# Mutating a minibinder against a bacterial MmcQ/YjbR family DNA-binding protein

Target, a bacterial MmcQ/YjbR family DNA-binding protein: MTWEQLCKVGCELPEVEEGIWWRTPALQVRGKSFVRLKEDGATVVFLLESVDEQEFLIQAMPALYFITDHYKGYPAVLARLSKLRVDEGRRRLEAAWRLKAPKTLVRRFEEARAAPVRDAARAPRKAASGARGGKKAPRSKAVRSRG

Starting binder: GEITTRIRIGPGPERIILGAETILEVDGTEVKIIPKKTSDNSVTVYVEGEQEIYIKLNESKNFEAKDYHFRIKLLEDISEKEAIFRIWVAKKEQ

Folding the sequences together gives this model.
Amino acid sequence: MTWEQLCKVGCELPEVEEGIWWRTPALQVRGKSFVRLKEDGATVVFLLESVDEQEFLIQAMPALYFITDHYKGYPAVLARLSKLRVDEGRRRLEAAWRLKAPKTLVRRFEEARAAPVRDAARAPRKAASGARGGKKAPRSKAVRSRG
Amino acid sequence: GEITTRIRIGPGPERIILGAETILEVDGTEVKIIPKKTSDNSVTVYVEGEQEIYIKLNESKNFEAKDYHFRIKLLEDISEKEAIFRIWVAKKEQ
Repeated sequence: MTWEQLCKVGCELPEVEEGIWWRTPALQVRGKSFVRLKEDGATVVFLLESVDEQEFLIQAMPALYFITDHYKGYPAVLARLSKLRVDEGRRRLEAAWRLKAPKTLVRRFEEARAAPVRDAARAPRKAASGARGGKKAPRSKAVRSRG
Repeated sequence: GEITTRIRIGPGPERIILGAETILEVDGTEVKIIPKKTSDNSVTVYVEGEQEIYIKLNESKNFEAKDYHFRIKLLEDISEKEAIFRIWVAKKEQ
């Protein structure tokens, strides 16, 4: 892929915009960067959830993913754009976006993709606290529903 | 088991039924696993009827199936019937 292609895919995610982070192009959600182009124009930094994921990606796809000493123990991975396919890029973009996007935005995105009720097995968003008496659009006289 | 659960691998932990078949779905590809409790805080995952992967609590193991690399971590041993895993997937390179 190219950076331009990666940005096109990334901007399909809710509220993603192009920006600048560390003097180079980045993708941001509500001002928070989650993907960055390196100064060489050929390497992208993806934020990851954990070092476990970093270790996995480097081991599984070493032609695509790598780190330098700067990223050891930091949950991020470098990717060679020339080796990155669209399906893998989309997967990485979404994963990184979820780390920085507000929880309400992520939940809305999951609901719009409408998985079966069993989708909760993937990372349930149900608030156990039940503090959901919040106002909804008061379009009707009906009582508020519980979520 | 007789009941098969289908999971589209996502970015978060997965609650998985032990002793039953679970289908991991990746880009239209299906990978069958059967995780079974081995002892307290350990599970053995049978993959496509061909591999056995022993995992202790908080341990990660890599495996391959079809066109994909996987990494699976046992996050929580809930009960004899359920456990929580984190599963990563990456497509194999040519």

All structures and binding outcomes here are computed predictions, not assay results.

## Mutant 1: P13W, R71H

Binder P13 has no steady target contact, while R71 forms salt bridges with target D52 and E55 and packs against F56. The mutant ranks worse and has no reliable pose. Histidine is shorter and mostly neutral, so it probably cannot replace those salt bridges, though P13W may also contribute. The starting binder remains the working design.

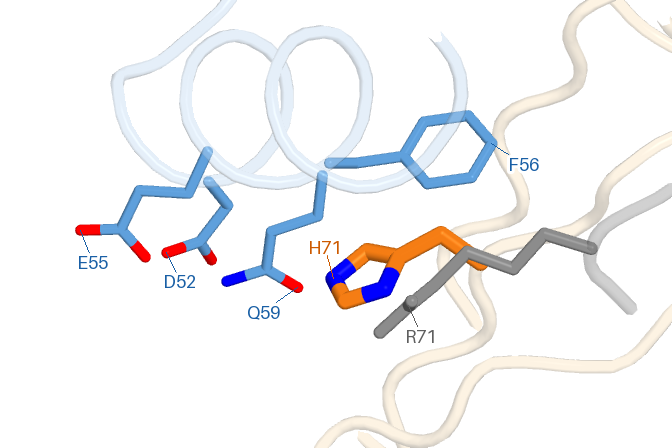
R71H near target D52, E55 and F56, with the old side chain gray, the new one orange and target residues blue. Each close-up shows one of several predicted models, with close polar atoms joined by dashes; the discussion ignores those that don't recur across predictions.

## Mutant 2: P11L, H69F

Binder P11 rests against target R98. H69 lies on target F56 and A60 and hydrogen-bonds to the A60 backbone. The pair is computed to be favorable and gives the new working design.

In a shifted pose, L11 meets target E110, F69 extends to M61, and binder R8 pairs with E110. Phenylalanine plausibly suits this nonpolar patch better than histidine, but neither mutation is isolated.

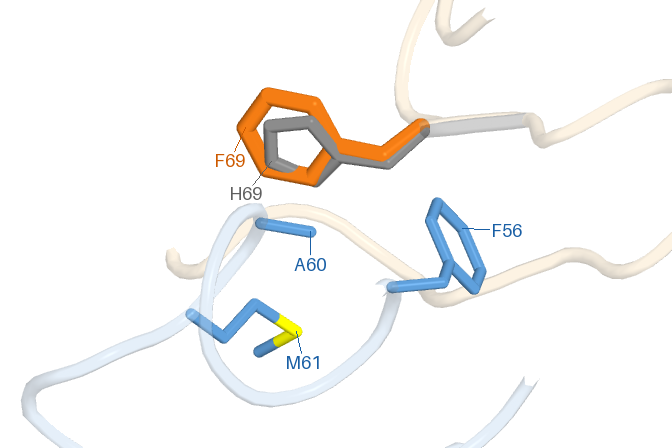
H69F beside target F56, A60 and M61.

## Mutant 3: T4V

Binder T4 sits in a loop without steady target contact. The ranking is essentially unchanged, and the mutation is not kept. Valine also finds no partner, consistent with a position outside the interface.

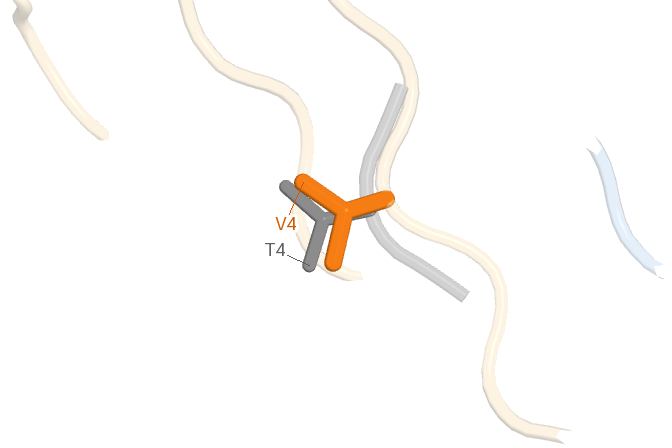
T4V, with no target residue close enough to draw.

## Mutant 4: R8K, Y68F, R86K

Binder R8 and R86 form salt bridges with target E110 and E49, respectively, and Y68 grazes target R91. This combination is predicted to destabilize the complex and is dropped. Its pose is uncertain. Lysine preserves charge but not arginine's reach or hydrogen-bond geometry, which may matter; the lost tyrosine hydroxyl could too.

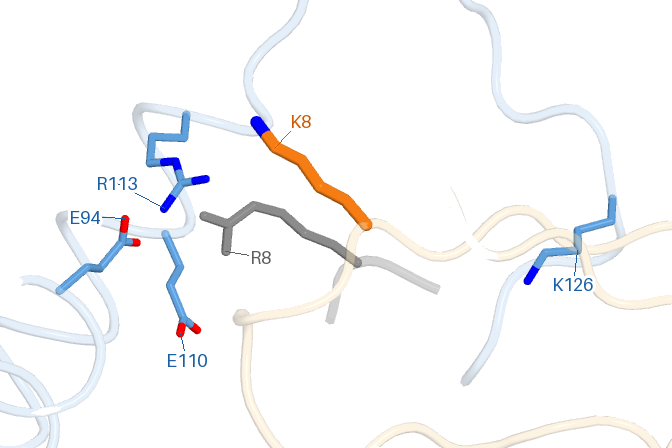
R8K near target E94, E110 and R113.

## Mutant 5: E25Q, K73H, V89L

Binder E25 has no steady partner, K73 pairs with target D52, and V89 brushes target F56, R91 and R92. The mutant ranks worse, so the working design stands. No dependable pose emerges. Losing the positive charge opposite D52 is a plausible cause, as is crowding by leucine.

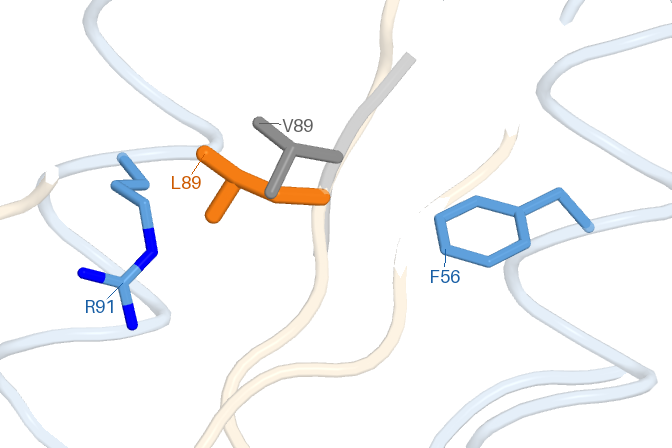
V89L beside target F56 and R91.

## Mutant 6: E25K, R71N, A90E

Binder E25 makes no lasting contact, R71 engages target D52, E55 and F56, and A90 lies against F56. The set is computed to be strongly unfavorable and is discarded. Without a trustworthy pose, the explanation is tentative: asparagine gives up the salt bridges, while glutamate pushes a charge toward a nonpolar surface.

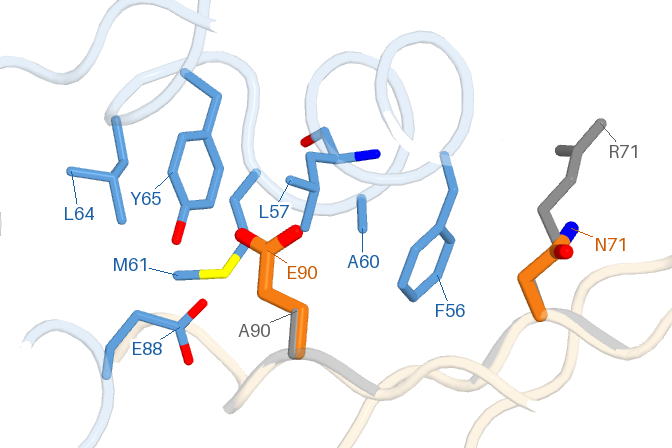
R71N and A90E, with target F56, L57, A60 and M61.

## Mutant 7: E93Q

Binder E93, in the C-terminal loop, packs against target M61. This single mutation is predicted to stabilize the complex greatly and enters the working design.

Q93 retains M61, packs on target R85 and hydrogen-bonds to its backbone. The pose moves, bringing binder V89 onto target R91 and breaking the R8 salt bridge. Removing a negative charge beside nonpolar M61 and acidic E88 probably helps, and the amide can donate a hydrogen bond that glutamate cannot.

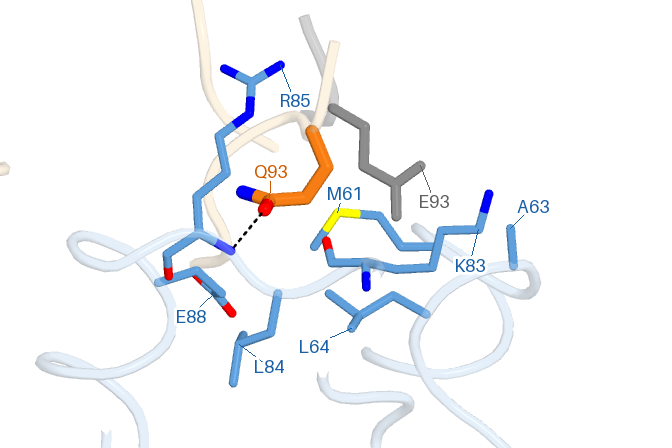
E93Q among target M61, R85 and E88.

## Mutant 8: T4V, E14W

Neither binder T4 nor E14 touches the target steadily. The pair is computed to be about neutral and is not carried forward. As the pose shifts, W14 packs on target A121 and R122, and V4 skims A121. These residues lie in a loop, where added contact may be worth little by itself.

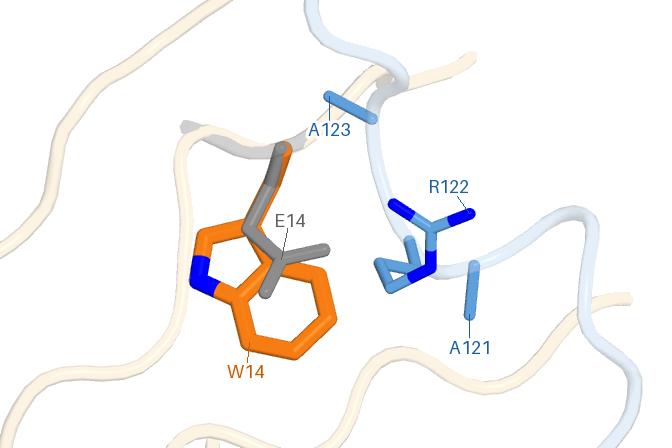
E14W beside target A121, R122 and A123.

## Mutant 9: E25M, A90V, K91Q

Binder E25 is free of steady contacts and A90 touches target F56. K91 forms a salt bridge with target D87 and a backbone hydrogen bond to E88. The mutant ranks worse and is set aside.

M25 finds no partner, Q91 keeps only the backbone bond, and V90 extends to target L57, M61 and Y65. The pose shifts, and binder R71 loses its salt bridge to E55. Valine may wedge the surfaces apart despite touching more residues.

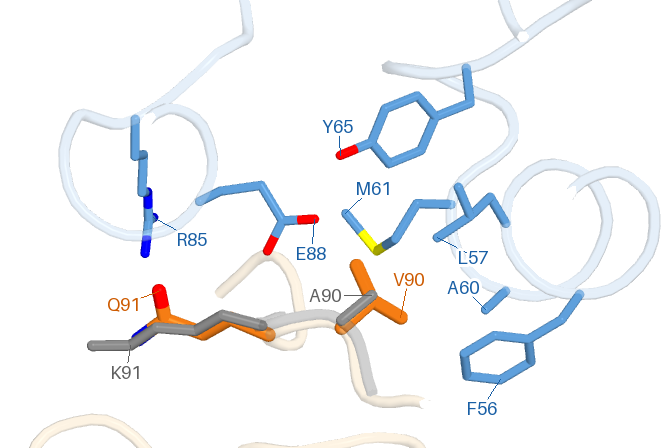
A90V and K91Q, with target F56, L57, M61, Y65 and E88.

## Mutant 10: R86S, K91Q, Q93P

Binder R86 and K91 form salt bridges with target E49 and D87, respectively, while Q93 contacts M61 and R85. Together the mutations are computed to be favorable, and all join the working design.

S86 hydrogen-bonds to target E49, Q91 keeps its backbone bond to E88, and P93 stays on M61. In the new pose, binder L11 moves onto target E94 and R98. Proline may stiffen the loop while keeping it uncharged, although its share is unknown. Both salt bridges, and the Q93 hydrogen bond, appear dispensable here.

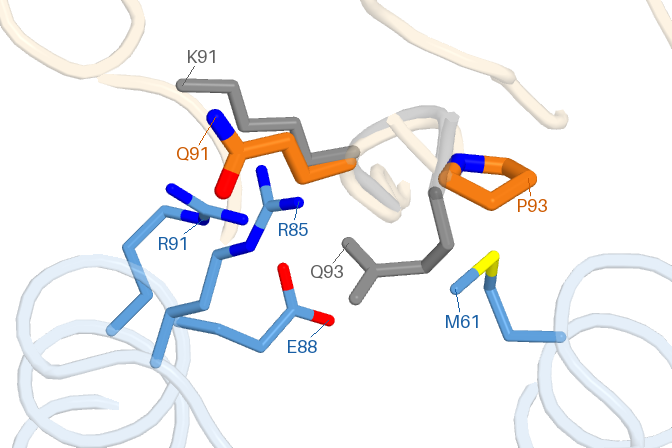
Q93P and K91Q near target M61, R85, E88 and R91.

## Mutant 11: F69Y, V89A

Binder F69 covers target F56, A60 and M61, and V89 packs on target R91. The mutant is predicted to destabilize the complex, leaving the working design as it is.

The pose shifts, with Y69 on the same patch and A89 trading packing for a backbone hydrogen bond to R91. A hydroxyl on a nonpolar surface, the lost valine packing, or both could explain the cost.

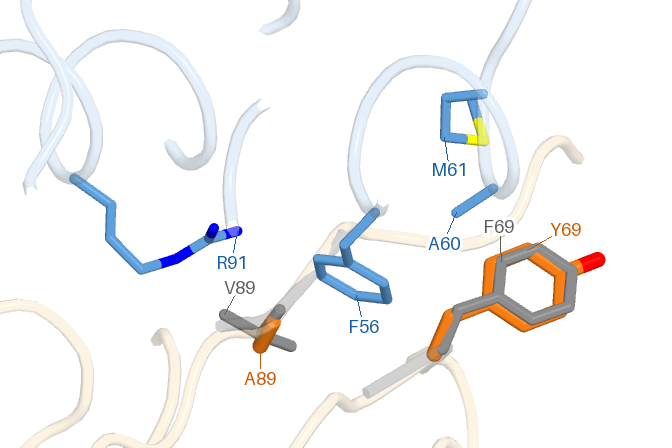
F69Y and V89A, with target F56, A60, M61 and R91.

## Mutant 12: K73R, A90V, Q91E

Binder K73 pairs with target D52, A90 rests on F56, and the Q91 backbone bonds to E88. The mutant ranks far worse and is dropped. It cannot be placed with confidence. K73R conserves charge, so suspicion falls more on added bulk at 90 and a new acid near target D87 and E88.

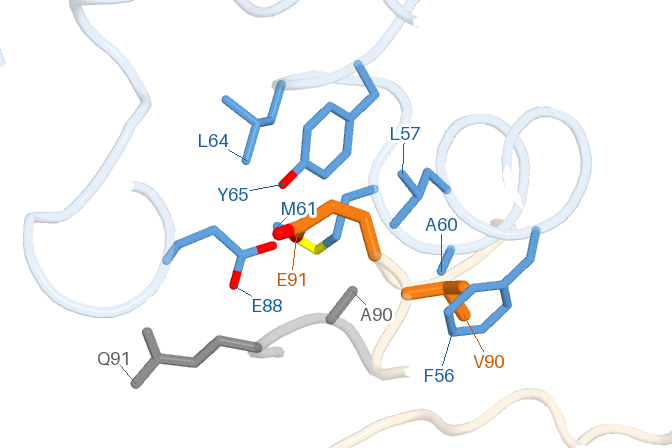
A90V and Q91E, with target F56, L57, M61 and E88.

## Mutant 13: P13S, F69I

Binder P13 now packs on target E49, and F69 spans F56, A60 and M61. The pair is computed to be highly unfavorable and is not kept.

S13 has no steady contact, I69 misses M61, and the shifted pose breaks the bond from binder S86 to E49. Isoleucine may cover the patch less well than a flat ring, and serine may loosen the loop.

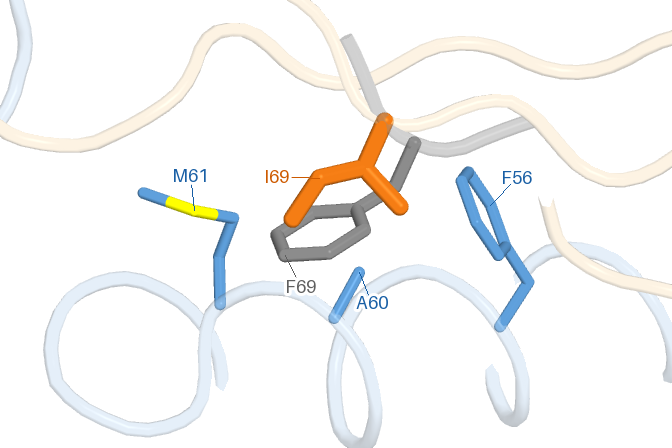
F69I against target F56, A60 and M61.

## Mutant 14: E14W, S60Y, Q94K

Binder E14 lacks a steady partner, S60 hydrogen-bonds to target D52, and Q94 only grazes R85. The combination is predicted to stabilize the complex and becomes the working design.

W14 packs on target R122 and K94 on R85, while Y60 has no steady contact. The pose adjusts so that binder L11 reaches target L99, G12 bonds to E49, and R8 bonds to the R113 backbone. Since E14W brought no gain in mutant 8, the benefit may depend on its companions or on this new seating.

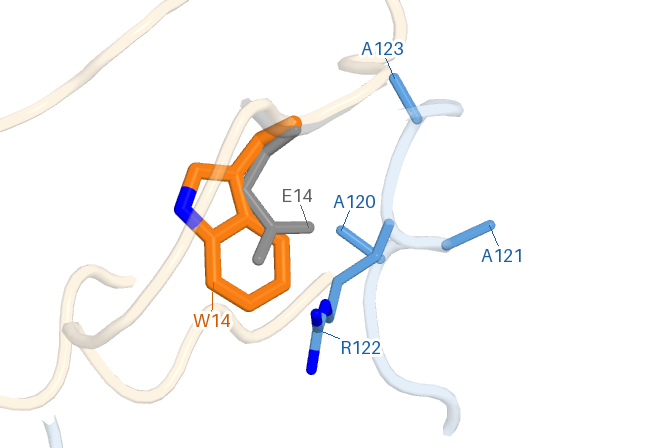
E14W alongside target A120, A121, R122 and A123.

## Mutant 15: R8W, W88Y

Binder R8 packs on target R113 and bonds to its backbone. W88 hydrogen-bonds to target E49 and lies across D52, E53 and F56. The mutant ranks much worse, and the working design is retained.

W8 keeps the packing but loses the hydrogen bond. Y88 touches the same helix but bonds to target S50 instead of E49. The smaller ring may fill the site less well, though these modest contact changes do not fully explain so large a drop.

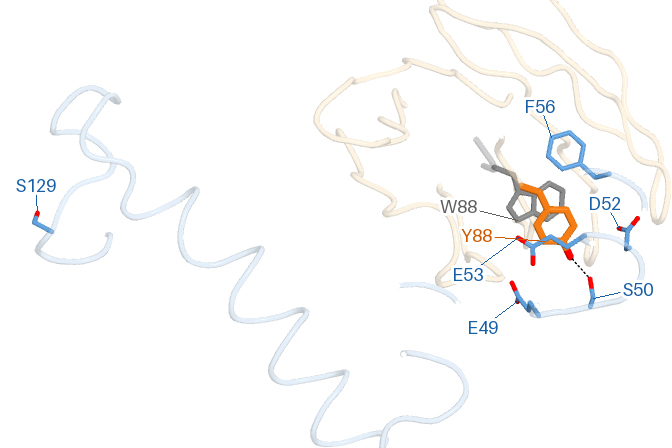
W88Y among target E49, S50, D52, E53 and F56.

## Mutant 16: W14Y, V26I, Q91E

Binder W14 packs on target R122 and V26 on target R91. Binder Q91 contacts R85 and hydrogen-bonds to E88. The set is predicted to destabilize the complex severely and is discarded.

Y14 loses R122, while I26 keeps its contact. E91 gains salt bridges with target R85 and R91 but sits near acidic E88, and binder D67 loses its R85 salt bridge as the pose moves. Repulsion and competition for R85 may outweigh the new pairs; W14Y may add to the loss.

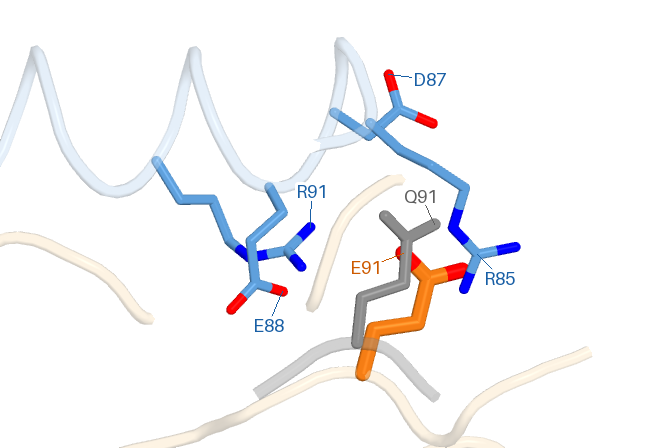
Q91E among target R85, D87, E88 and R91.

## The final design

Mutant 14 is the best overall and ranks far better than the start, with a confidently predicted interface. It carries P11L, E14W, S60Y, H69F, R86S, K91Q, E93P and Q94K.

Final binder: GEITTRIRIGLGPWRIILGAETILEVDGTEVKIIPKKTSDNSVTVYVEGEQEIYIKLNEYKNFEAKDYFFRIKLLEDISEKEAIFSIWVAQKPK

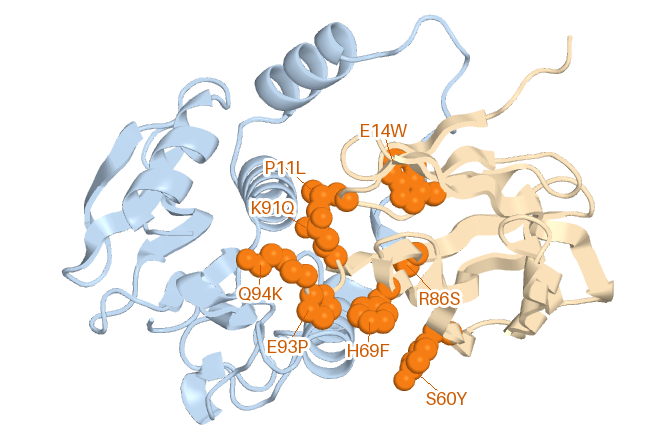
The final complex, with the target pale blue, the binder pale orange and side chains that differ from the start as orange spheres.

## What this target wants

The predictions favor nonpolar cover over target F56, A60 and M61: phenylalanine at binder 69, tryptophan at 88 and a small alanine at 90. Beside this patch, binder K73 supplies a positive charge for target D52, and R71 lies on F56 and bonds to Q59.

The clearest single lesson is to keep binder 93 uncharged beside target M61. Neutral glutamine suits binder 91, while V26, V89 and D27 engage target R91. At the other edge, binder L11 packs on target A95, R98 and L99, and P13, W14 and neighboring backbone groups hold the target's 120–123 loop.

The predictions disfavor acids at binder 91 and 93, larger residues at 90, and replacing R71, K73, F69 or W88. Apart from position 93, these warnings rest on combined mutations and are less certain. Extra contacts or salt bridges alone do not reliably improve predicted binding.